Scientist: How does a small helical binder grip a surface that mixes oily methionines and aromatic rings with exposed backbone and acidic side chains? That is the problem posed by this site on a KOW domain-containing protein from Alicyclobacillus.

The target sequence is MARHPDLPDIGSMVEVLRGRDKGLFGIVVGFDGNRFLLIADGDKRKAERPKKKNALHVRKLPYTASDVVEALKVDGKVTNARLRYAVRQFDEMRQGMTTVATEEGGARNG

The starting binder, 64 residues long, is QELTATEQFNILFPIWFPLAAIRKRLKRELREHPERAREIKRALREVNRMLRFVSGEMKRLMNQ

Folding the sequences together gives this model.
């Protein structure tokens, strides 16, 4: 029996592993069948035209964009601005973690 | 019983941002108030320790 991959929940951040969008961080905004995710970042892949991606071609990250989950639950839609904000916050945190580590290692002077 | 990696990450993620904001403010205050440099640098060291801990945990969780 073939097993379906465990699909990331709506609102999960994912990293695209293959294709033209390789390296893109996006948010799961829907599904197409049992094997495909609908992914948007509010910029390159807008909410009104999310990218269909095979779930095996993304990596699930432990971040959930709760504002996106709430918008989809309440309105049935999510804005591109909200998607961009969520992706930008994640990216800011990621970049900020690198900066803090670098400054700690090099800048310890009394 | 145990928190998942996702649950742990989403608890830590909103904590990171206030700490980063405090660090940014302390660095600004160090520039603007050099007469208080010793105290500001002490606070900055503590905030950096907390940021290093939170960031380390989030990075570990991203790699599970």
């Amino acid at each position: 029996m073939a097993r379906h991959p465990d699909l990331p929940d709506i609102g999960s951040m994912v990293e695209v592993l293959r294709g033209r969008d390789k390296g893109l961080f996006g948010i799961v905004v829907g599904f197409d069948g049992n094997r495909f995710l609908l992914i948007a970042d509010g910029d390159k892949r807008k909410a009104e035209r999310p990218k269909k991606k095979n779930a095996l071609h993304v990596r699930k990250l432990p971040y959930t964009a709760s504002d996106v989950v709430e918008a989809l639950k309440v309105d049935g839609k999510v804005t591109n601005a909200r998607l961009r904000y969520a992706v930008r916050q994640f990216d800011e945190m990621r970049q900020g973690m690198t900066t803090v580590a670098t400054e700690e290692g090099g800048a310890r002077n009394g | 019983q145990e928190l998942t990696a996702t649950e742990q990450f989403n608890i830590l993620f909103p904590i990171w941002f206030p700490l980063a904001a405090i660090r940014k403010r302390l660095k600004r205050e160090l520039r603007e108030h050099p007469e208080r440099a010793r105290e500001i640098k002490r606070a900055l060291r503590e905030v950096n320790r907390m940021l290093r801990f939170v960031s380390g945990e989030m990075k570990r969780l991203m790699n599970q």

Colleague: Every structure and outcome here is a computed prediction, with no assay behind it. The binder's first helix lays Phe9, Phe13, Trp16 and Phe17 around the target's Met93, while its second helix meets the target's Met97. At one end the binder hydrogen-bonds to the target's loop at Pro62 and Thr64, and at the other it forms salt bridges with the target's Glu103 and Glu104.

Scientist: Is the version with F17L and K41E a better binder than the start?

Colleague: No, it is predicted to be poorer. The binder's Phe17 lies against the target's Gln89, Glu92 and Met93, whereas the smaller leucine reaches only Gln89. Binder position 41 makes no lasting contact either way, so the lost packing is the likelier cause. The start remains our working design.

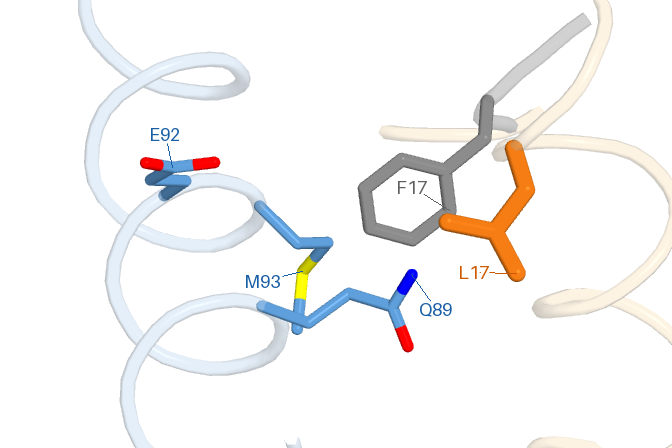
F17L beside target Gln89, Glu92 and Met93, with the old side chain gray, the new one orange and target residues blue. In every panel, a dashed line is a polar contact in that particular model; the text goes by what most predictions agree on, which may be fewer bonds.

Scientist: Say we put in T6N and N48Y. Gain, loss or no real change?

Colleague: A predicted gain, and this becomes the working design. Binder Thr6 simply rests on the target's Pro62, while asparagine's amide hydrogen-bonds to that residue's backbone and to Thr64. On the second helix, Tyr48 trades a hydrogen bond to the target's Glu104 for one to Glu103 and packs against Val100. Either edit could be responsible.

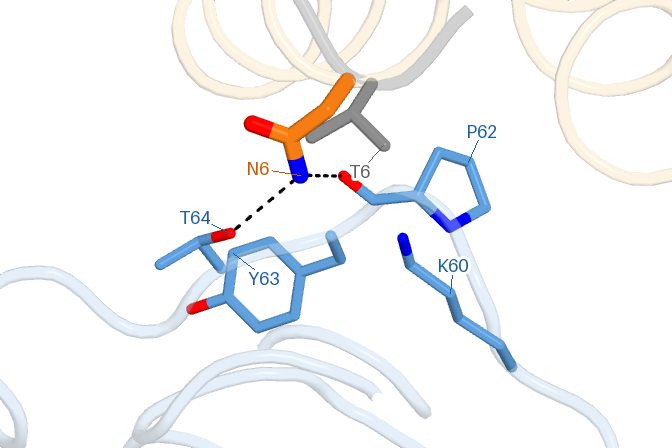
T6N beside target Lys60, Pro62, Tyr63 and Thr64.

Scientist: Do F13M, S55M and M58I together help or hurt?

Colleague: They help in the prediction, and all three carry forward. Binder Met13 keeps phenylalanine's partners, the target's Tyr63, Gln89, Phe90 and Met93, and Ile58 likewise holds on to Met93 and Met97. Binder Met55 extends beyond serine's lone partner, Met97, to Val100 and Ala101, plausibly covering more nonpolar surface. Binder Asn6 also picks up a hydrogen bond to the target's Lys60.

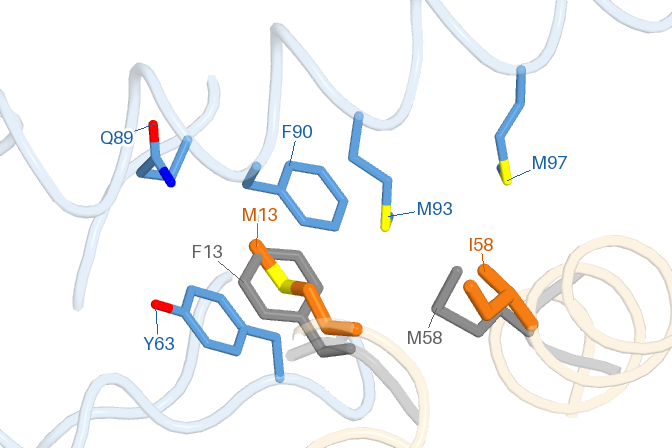
F13M and M58I among target Tyr63, Gln89, Phe90, Met93 and Met97.

Scientist: What affinity change is expected from N6T with M55S?

Colleague: A predicted decrease. Both restore starting residues. Binder Thr6 keeps a backbone hydrogen bond to the target's Pro62 but loses the bonds to Lys60 and Thr64, and Ser55 cannot reach Val100 or Ala101. That supports keeping Asn6 and Met55, without saying which matters more.

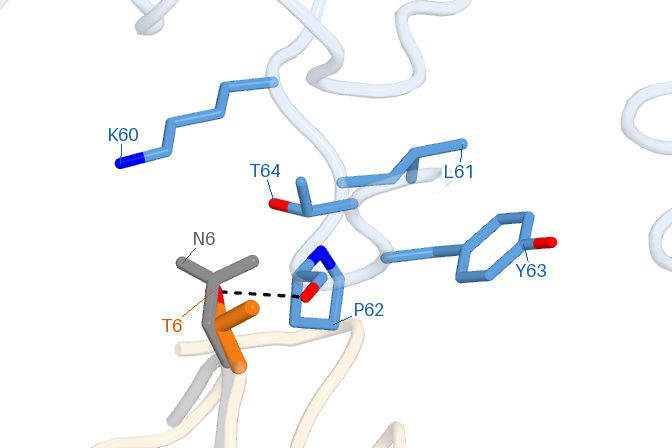
N6T beside the target loop from Lys60 to Thr64.

Scientist: Would N10H with M13R give a better binder than the working design?

Colleague: No, a far poorer one by prediction, with no reliable placement on the target. Binder Asn10 had hydrogen-bonded to the backbone of the target's Thr64, and Met13 had nestled among Tyr63, Phe90 and Met93. Putting arginine's charge in that oily spot is probably costly, though histidine may contribute.

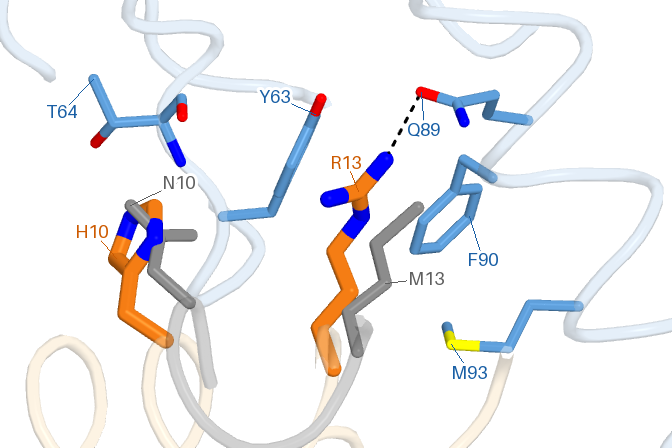
M13R and N10H near target Tyr63, Thr64, Phe90 and Met93.

Scientist: Suppose we make Q1H, W16F and Y48N. Gain, loss or no real change?

Colleague: No real change is predicted, so the working design stays. Binder Phe16 covers the target's Met93, Gly96 and Met97 just as tryptophan does, suggesting that one ring is enough. Binder Asn48 gives up tyrosine's packing on Val100 and only grazes Glu104, while Arg23 gains a salt bridge to that glutamate. Binder position 1 has no steady partner before or after.

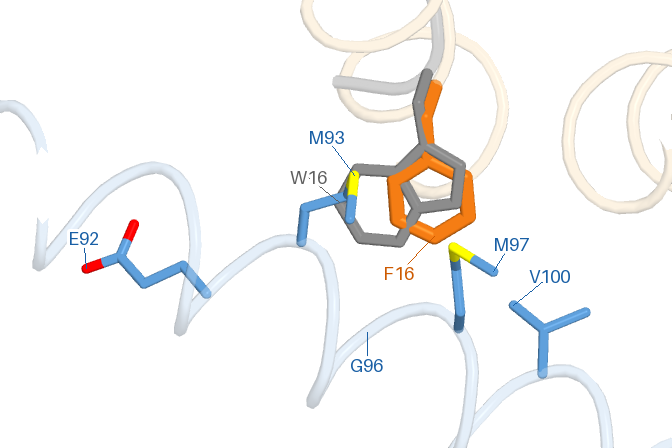
W16F beside target Met93, Gly96 and Met97.

Scientist: Does F9Y with Y48F help or hurt?

Colleague: It is predicted to hurt badly. Binder Phe48 retains tyrosine's packing on the target's Val100 and Glu104. Binder Phe9 sits among the target's Pro62, Tyr63, Phe90 and Met93, and Tyr9 lets go of Met93. My inference is that the added hydroxyl is awkward in such nonpolar surroundings.

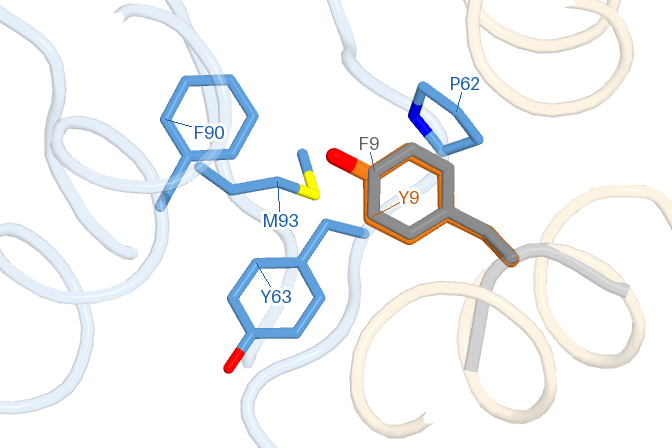
F9Y among target Pro62, Tyr63, Phe90 and Met93.

Scientist: What should happen to affinity if F9Y is paired with L51V?

Colleague: A large decrease is expected. Here binder Tyr9 keeps all of phenylalanine's partners, so losing the target's Met93 cannot be the general explanation. The binder's Asn6 and Asn10 lose their hydrogen bonds to the target's Lys60 and Thr64 respectively, hinting at a disturbed fit. The shorter Val51 also scarcely reaches the target's Val100, where leucine packs.

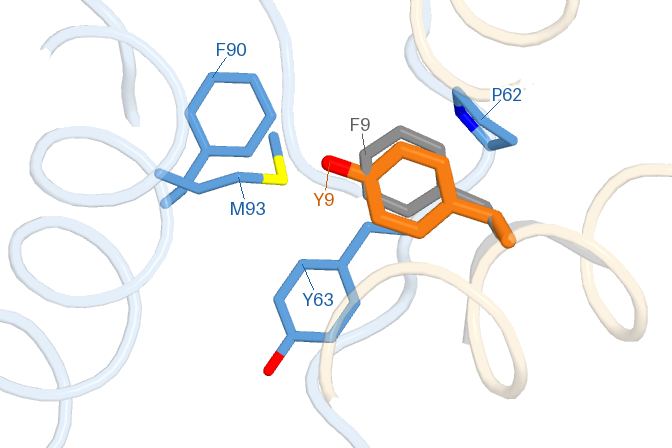
F9Y with target Pro62, Tyr63, Phe90 and Met93 drawn around it.

Scientist: Is a design with R52N, M55L and M62D the better binder?

Colleague: No, it is predicted to be much poorer, and no trustworthy complex emerges. Asparagine cannot replace binder Arg52's salt bridge to the target's Glu104, and leucine reshapes the side chain covering Met97, Val100 and Ala101. Aspartate puts a charge where binder Met62 meets the target's Pro62 and Phe90. Any of these could contribute.

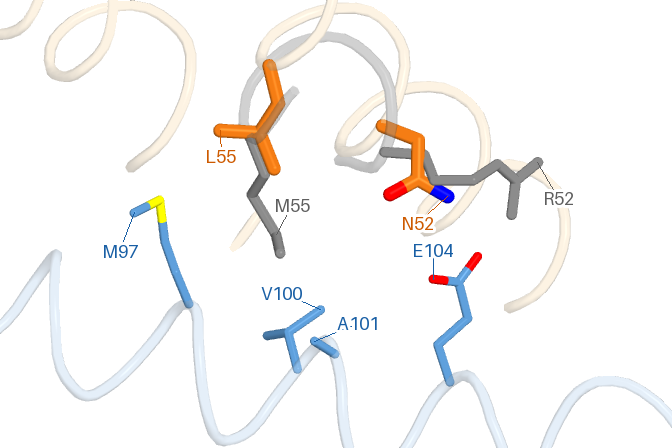
M55L and R52N, laid onto the earlier design's pose, near target Met97, Val100, Ala101 and Glu104.

Scientist: Say we introduce Y48I, L61Y and M62Y. Gain, loss or no real change?

Colleague: A large predicted loss, with the binder's position left uncertain. Isoleucine removes the ring that lay on the target's Val100 and Glu104. Binder Leu61 only brushes the target's Pro62, while Met62 packs against Pro62 and Phe90. Two bulky tyrosines might crowd that corner, but there are no dependable new contacts to confirm it.

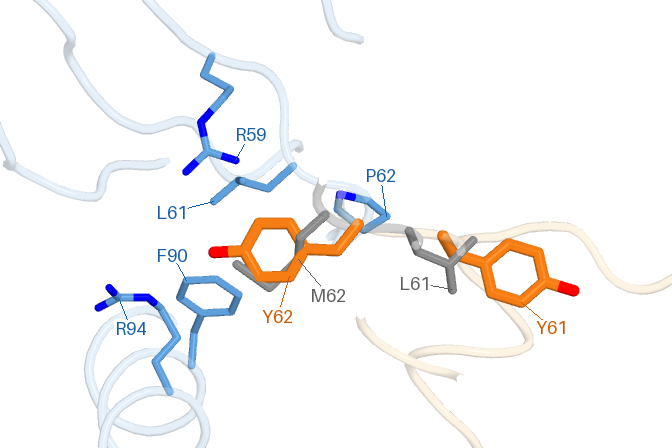
M62Y and L61Y near target Arg59, Pro62, Phe90 and Arg94.

Scientist: Do N10M and L61S help or hurt?

Colleague: They hurt considerably in the prediction. Binder Met10 packs on the target's Tyr63, but its side chain cannot make asparagine's hydrogen bond to the Thr64 backbone. Binder Ser61, like leucine, hardly meets the target's Pro62. The loop seems to prefer a polar partner, although serine could also weaken the binder's helix.

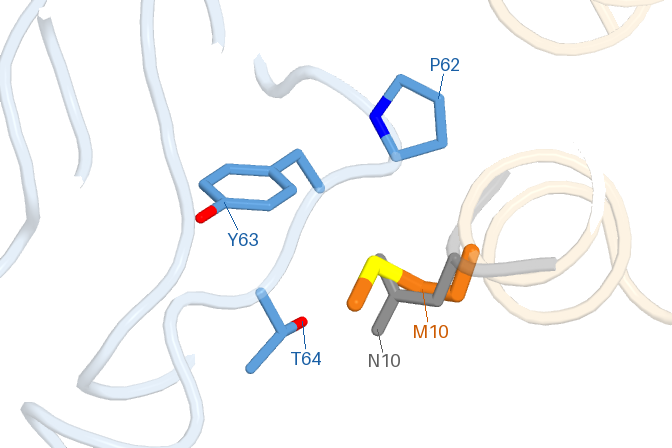
N10M beside target Pro62, Tyr63 and Thr64.

Scientist: What is the expected affinity change for W16M with I58E?

Colleague: A steep predicted decrease, with no convincing bound arrangement. Binder Trp16 and Ile58 both press on the target's Met93 and Met97. These edits remove a flat ring and bring an acid to that oily patch. Burying glutamate is the natural suspect, though the two edits cannot be separated.

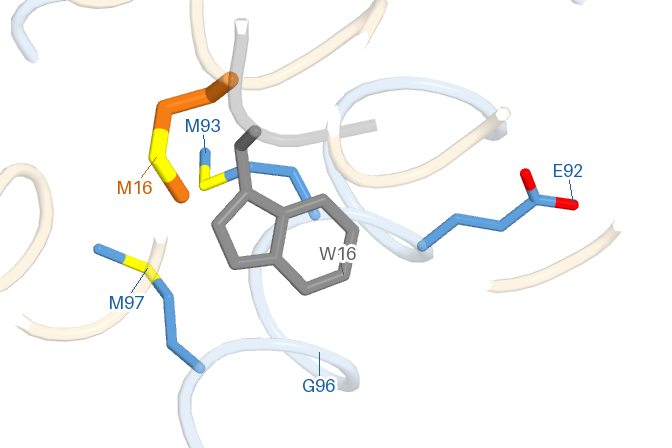
W16M beside target Glu92, Met93, Gly96 and Met97.

Scientist: Do N6R, F17I and L61Y make a better binder?

Colleague: No, the prediction is far poorer and leaves the docking unresolved. Arginine replaces binder Asn6's compact hydrogen-bonding group with a long, positive side chain near the target's Lys60. Isoleucine removes the ring lying on the target's Gln89, Glu92 and Met93, and tyrosine adds bulk near Pro62. Each is a plausible liability.

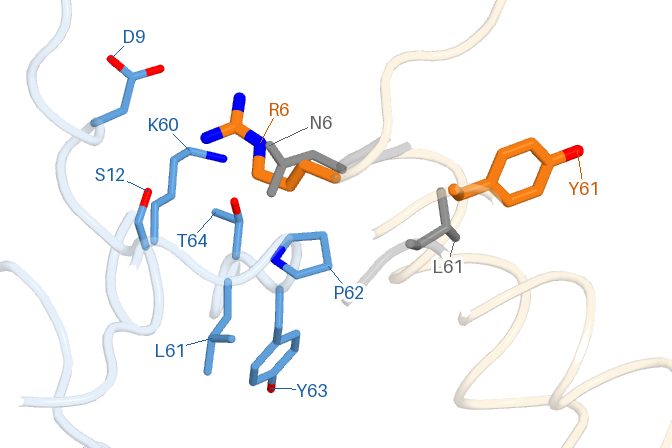
N6R and L61Y, laid onto the earlier design's pose, near target Lys60, Pro62, Tyr63 and Thr64.

Scientist: Suppose we combine F17L with L51A. Gain, loss or no real change?

Colleague: A heavy predicted loss, without a credible binding position. Both shrink side chains that touch the target: Phe17 over its Gln89, Glu92 and Met93, and Leu51 on its Val100. F17L was also part of an earlier, milder loss, so trimming binder Leu51 may add to the damage, though the surrounding design differs too.

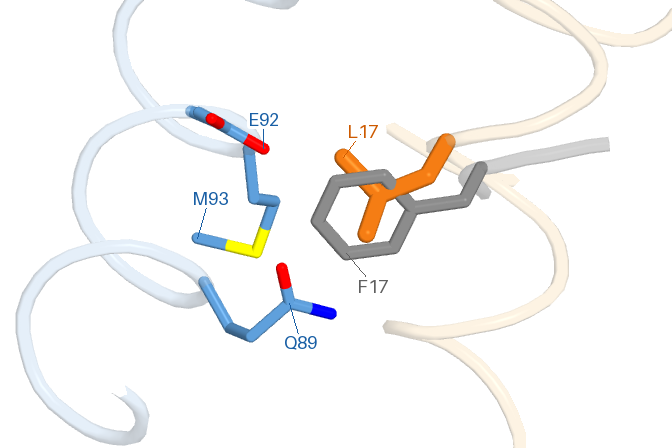
F17L next to target Gln89, Glu92 and Met93.

Scientist: Does F9Y help or hurt alongside M62N?

Colleague: The pair is predicted to hurt greatly, and the complex cannot be modelled with confidence. Binder Phe9 and Met62 both lean on the target's Pro62 and Phe90. Adding a hydroxyl and an amide makes that shared nonpolar contact more polar, probably to its cost.

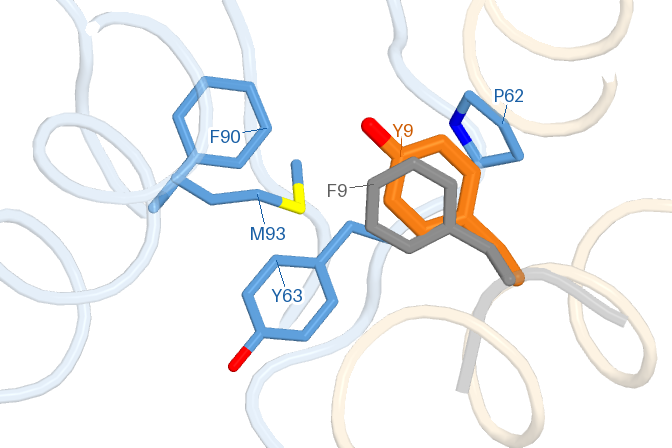
F9Y set against target Pro62, Tyr63, Phe90 and Met93.

Scientist: What affinity change do you expect from W16F, Y48N and K59T?

Colleague: A predicted increase, making this the working design. Binder Phe16 preserves the packing on the target's Met93, Gly96 and Met97. Binder Asn48 leaves Val100 but hydrogen-bonds to Glu104, with which Arg23 also gains a salt bridge. W16F and Y48N were neutral alongside Q1H, which points toward K59T. Yet binder Thr59 has less contact with the target's Met97 than lysine had, so its own contacts don't explain the gain.

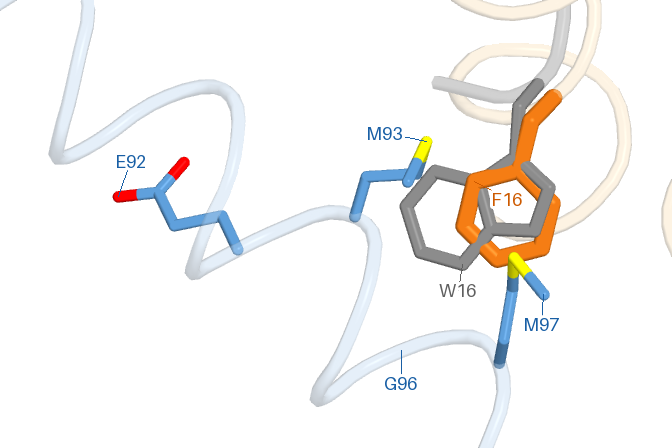
W16F next to target Glu92, Met93, Gly96 and Met97.

Scientist: Is the design with F9V, L61F and M62F a better binder than that one?

Colleague: No, it is predicted to be far poorer. Binder Val9 keeps the target's Pro62 and Tyr63 but falls short of Phe90 and Met93. Binder Phe61 packs on Pro62, and Phe62 on Pro62, Phe90 and Met93, though the backbone hydrogen bond to the target's Arg59 is gone. The new rings apparently do not make up for what is lost.

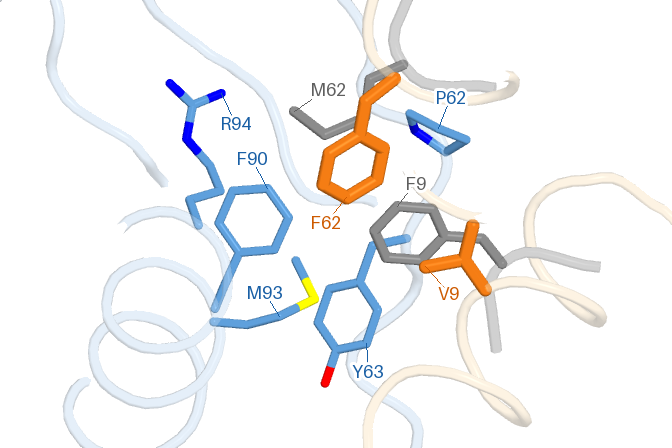
M62F and F9V near target Pro62, Tyr63, Phe90 and Met93.

Scientist: Say we make F9Y and M13Q. Gain, loss or no real change?

Colleague: A large predicted loss. Both binder positions lose the target's Phe90, and Gln13 also loses Gln89. Glutamine is about methionine's size, so polarity is the likelier problem. Every design carrying Tyr9 fares much worse, although that edit never appears alone.

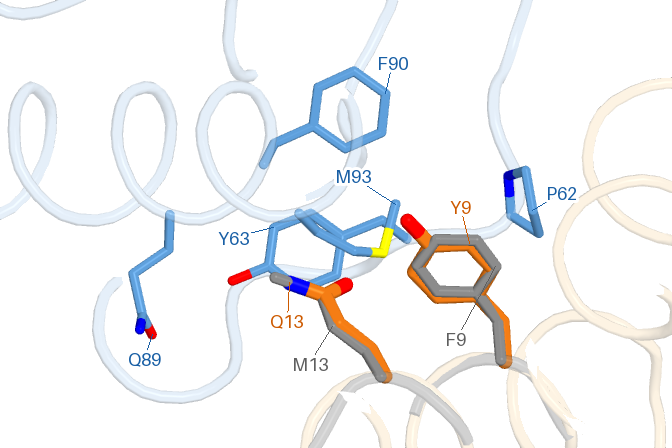
F9Y and M13Q among target Pro62, Tyr63, Gln89, Phe90 and Met93.

Scientist: Which design comes out best overall?

Colleague: The one carrying T6N, F13M, W16F, S55M, M58I and K59T, with position 48 back at its original asparagine. It is predicted to bind far better than the start, with a confidently modelled interface.

Its sequence is QELTANEQFNILMPIFFPLAAIRKRLKRELREHPERAREIKRALREVNRMLRFVMGEITRLMNQ

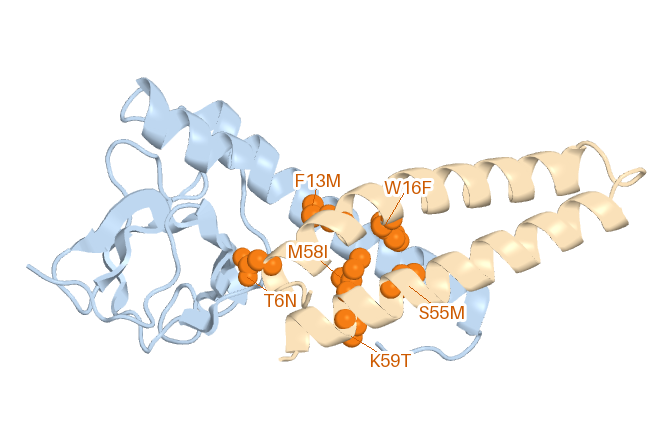
The final complex, with the target pale blue, the binder pale orange and side chains that differ from the start as orange spheres.

Scientist: So what does this target want from a binder?

Colleague: The predictions favor a nonpolar center with polar contacts at each end. In the center, binder Phe9 and Met13 fit against the target's Tyr63, Phe90 and Met93, and rings at 16 and 17 lie along the helix around Met93. Binder Met55, Ile58 and Met62 extend that cover to the target's Met97, Val100, Ala101 and Phe90.

At the target's loop, they favor small amides, notably binder Asn6 with its hydrogen bonds to Lys60, Pro62 and Thr64, along with Asn10. At the acidic end, binder Arg23, Lys27 and Asn48 supply charged or hydrogen-bonding partners for the target's Glu103 and Glu104.

Because the edits come in groups, the warnings are inferences. The predictions disfavor polar or charged groups at binder positions 9, 13, 58 and 62, even a single hydroxyl on Phe9. They also disfavor smaller side chains at 9, 17 and 51, and bulky rings at 61 and 62.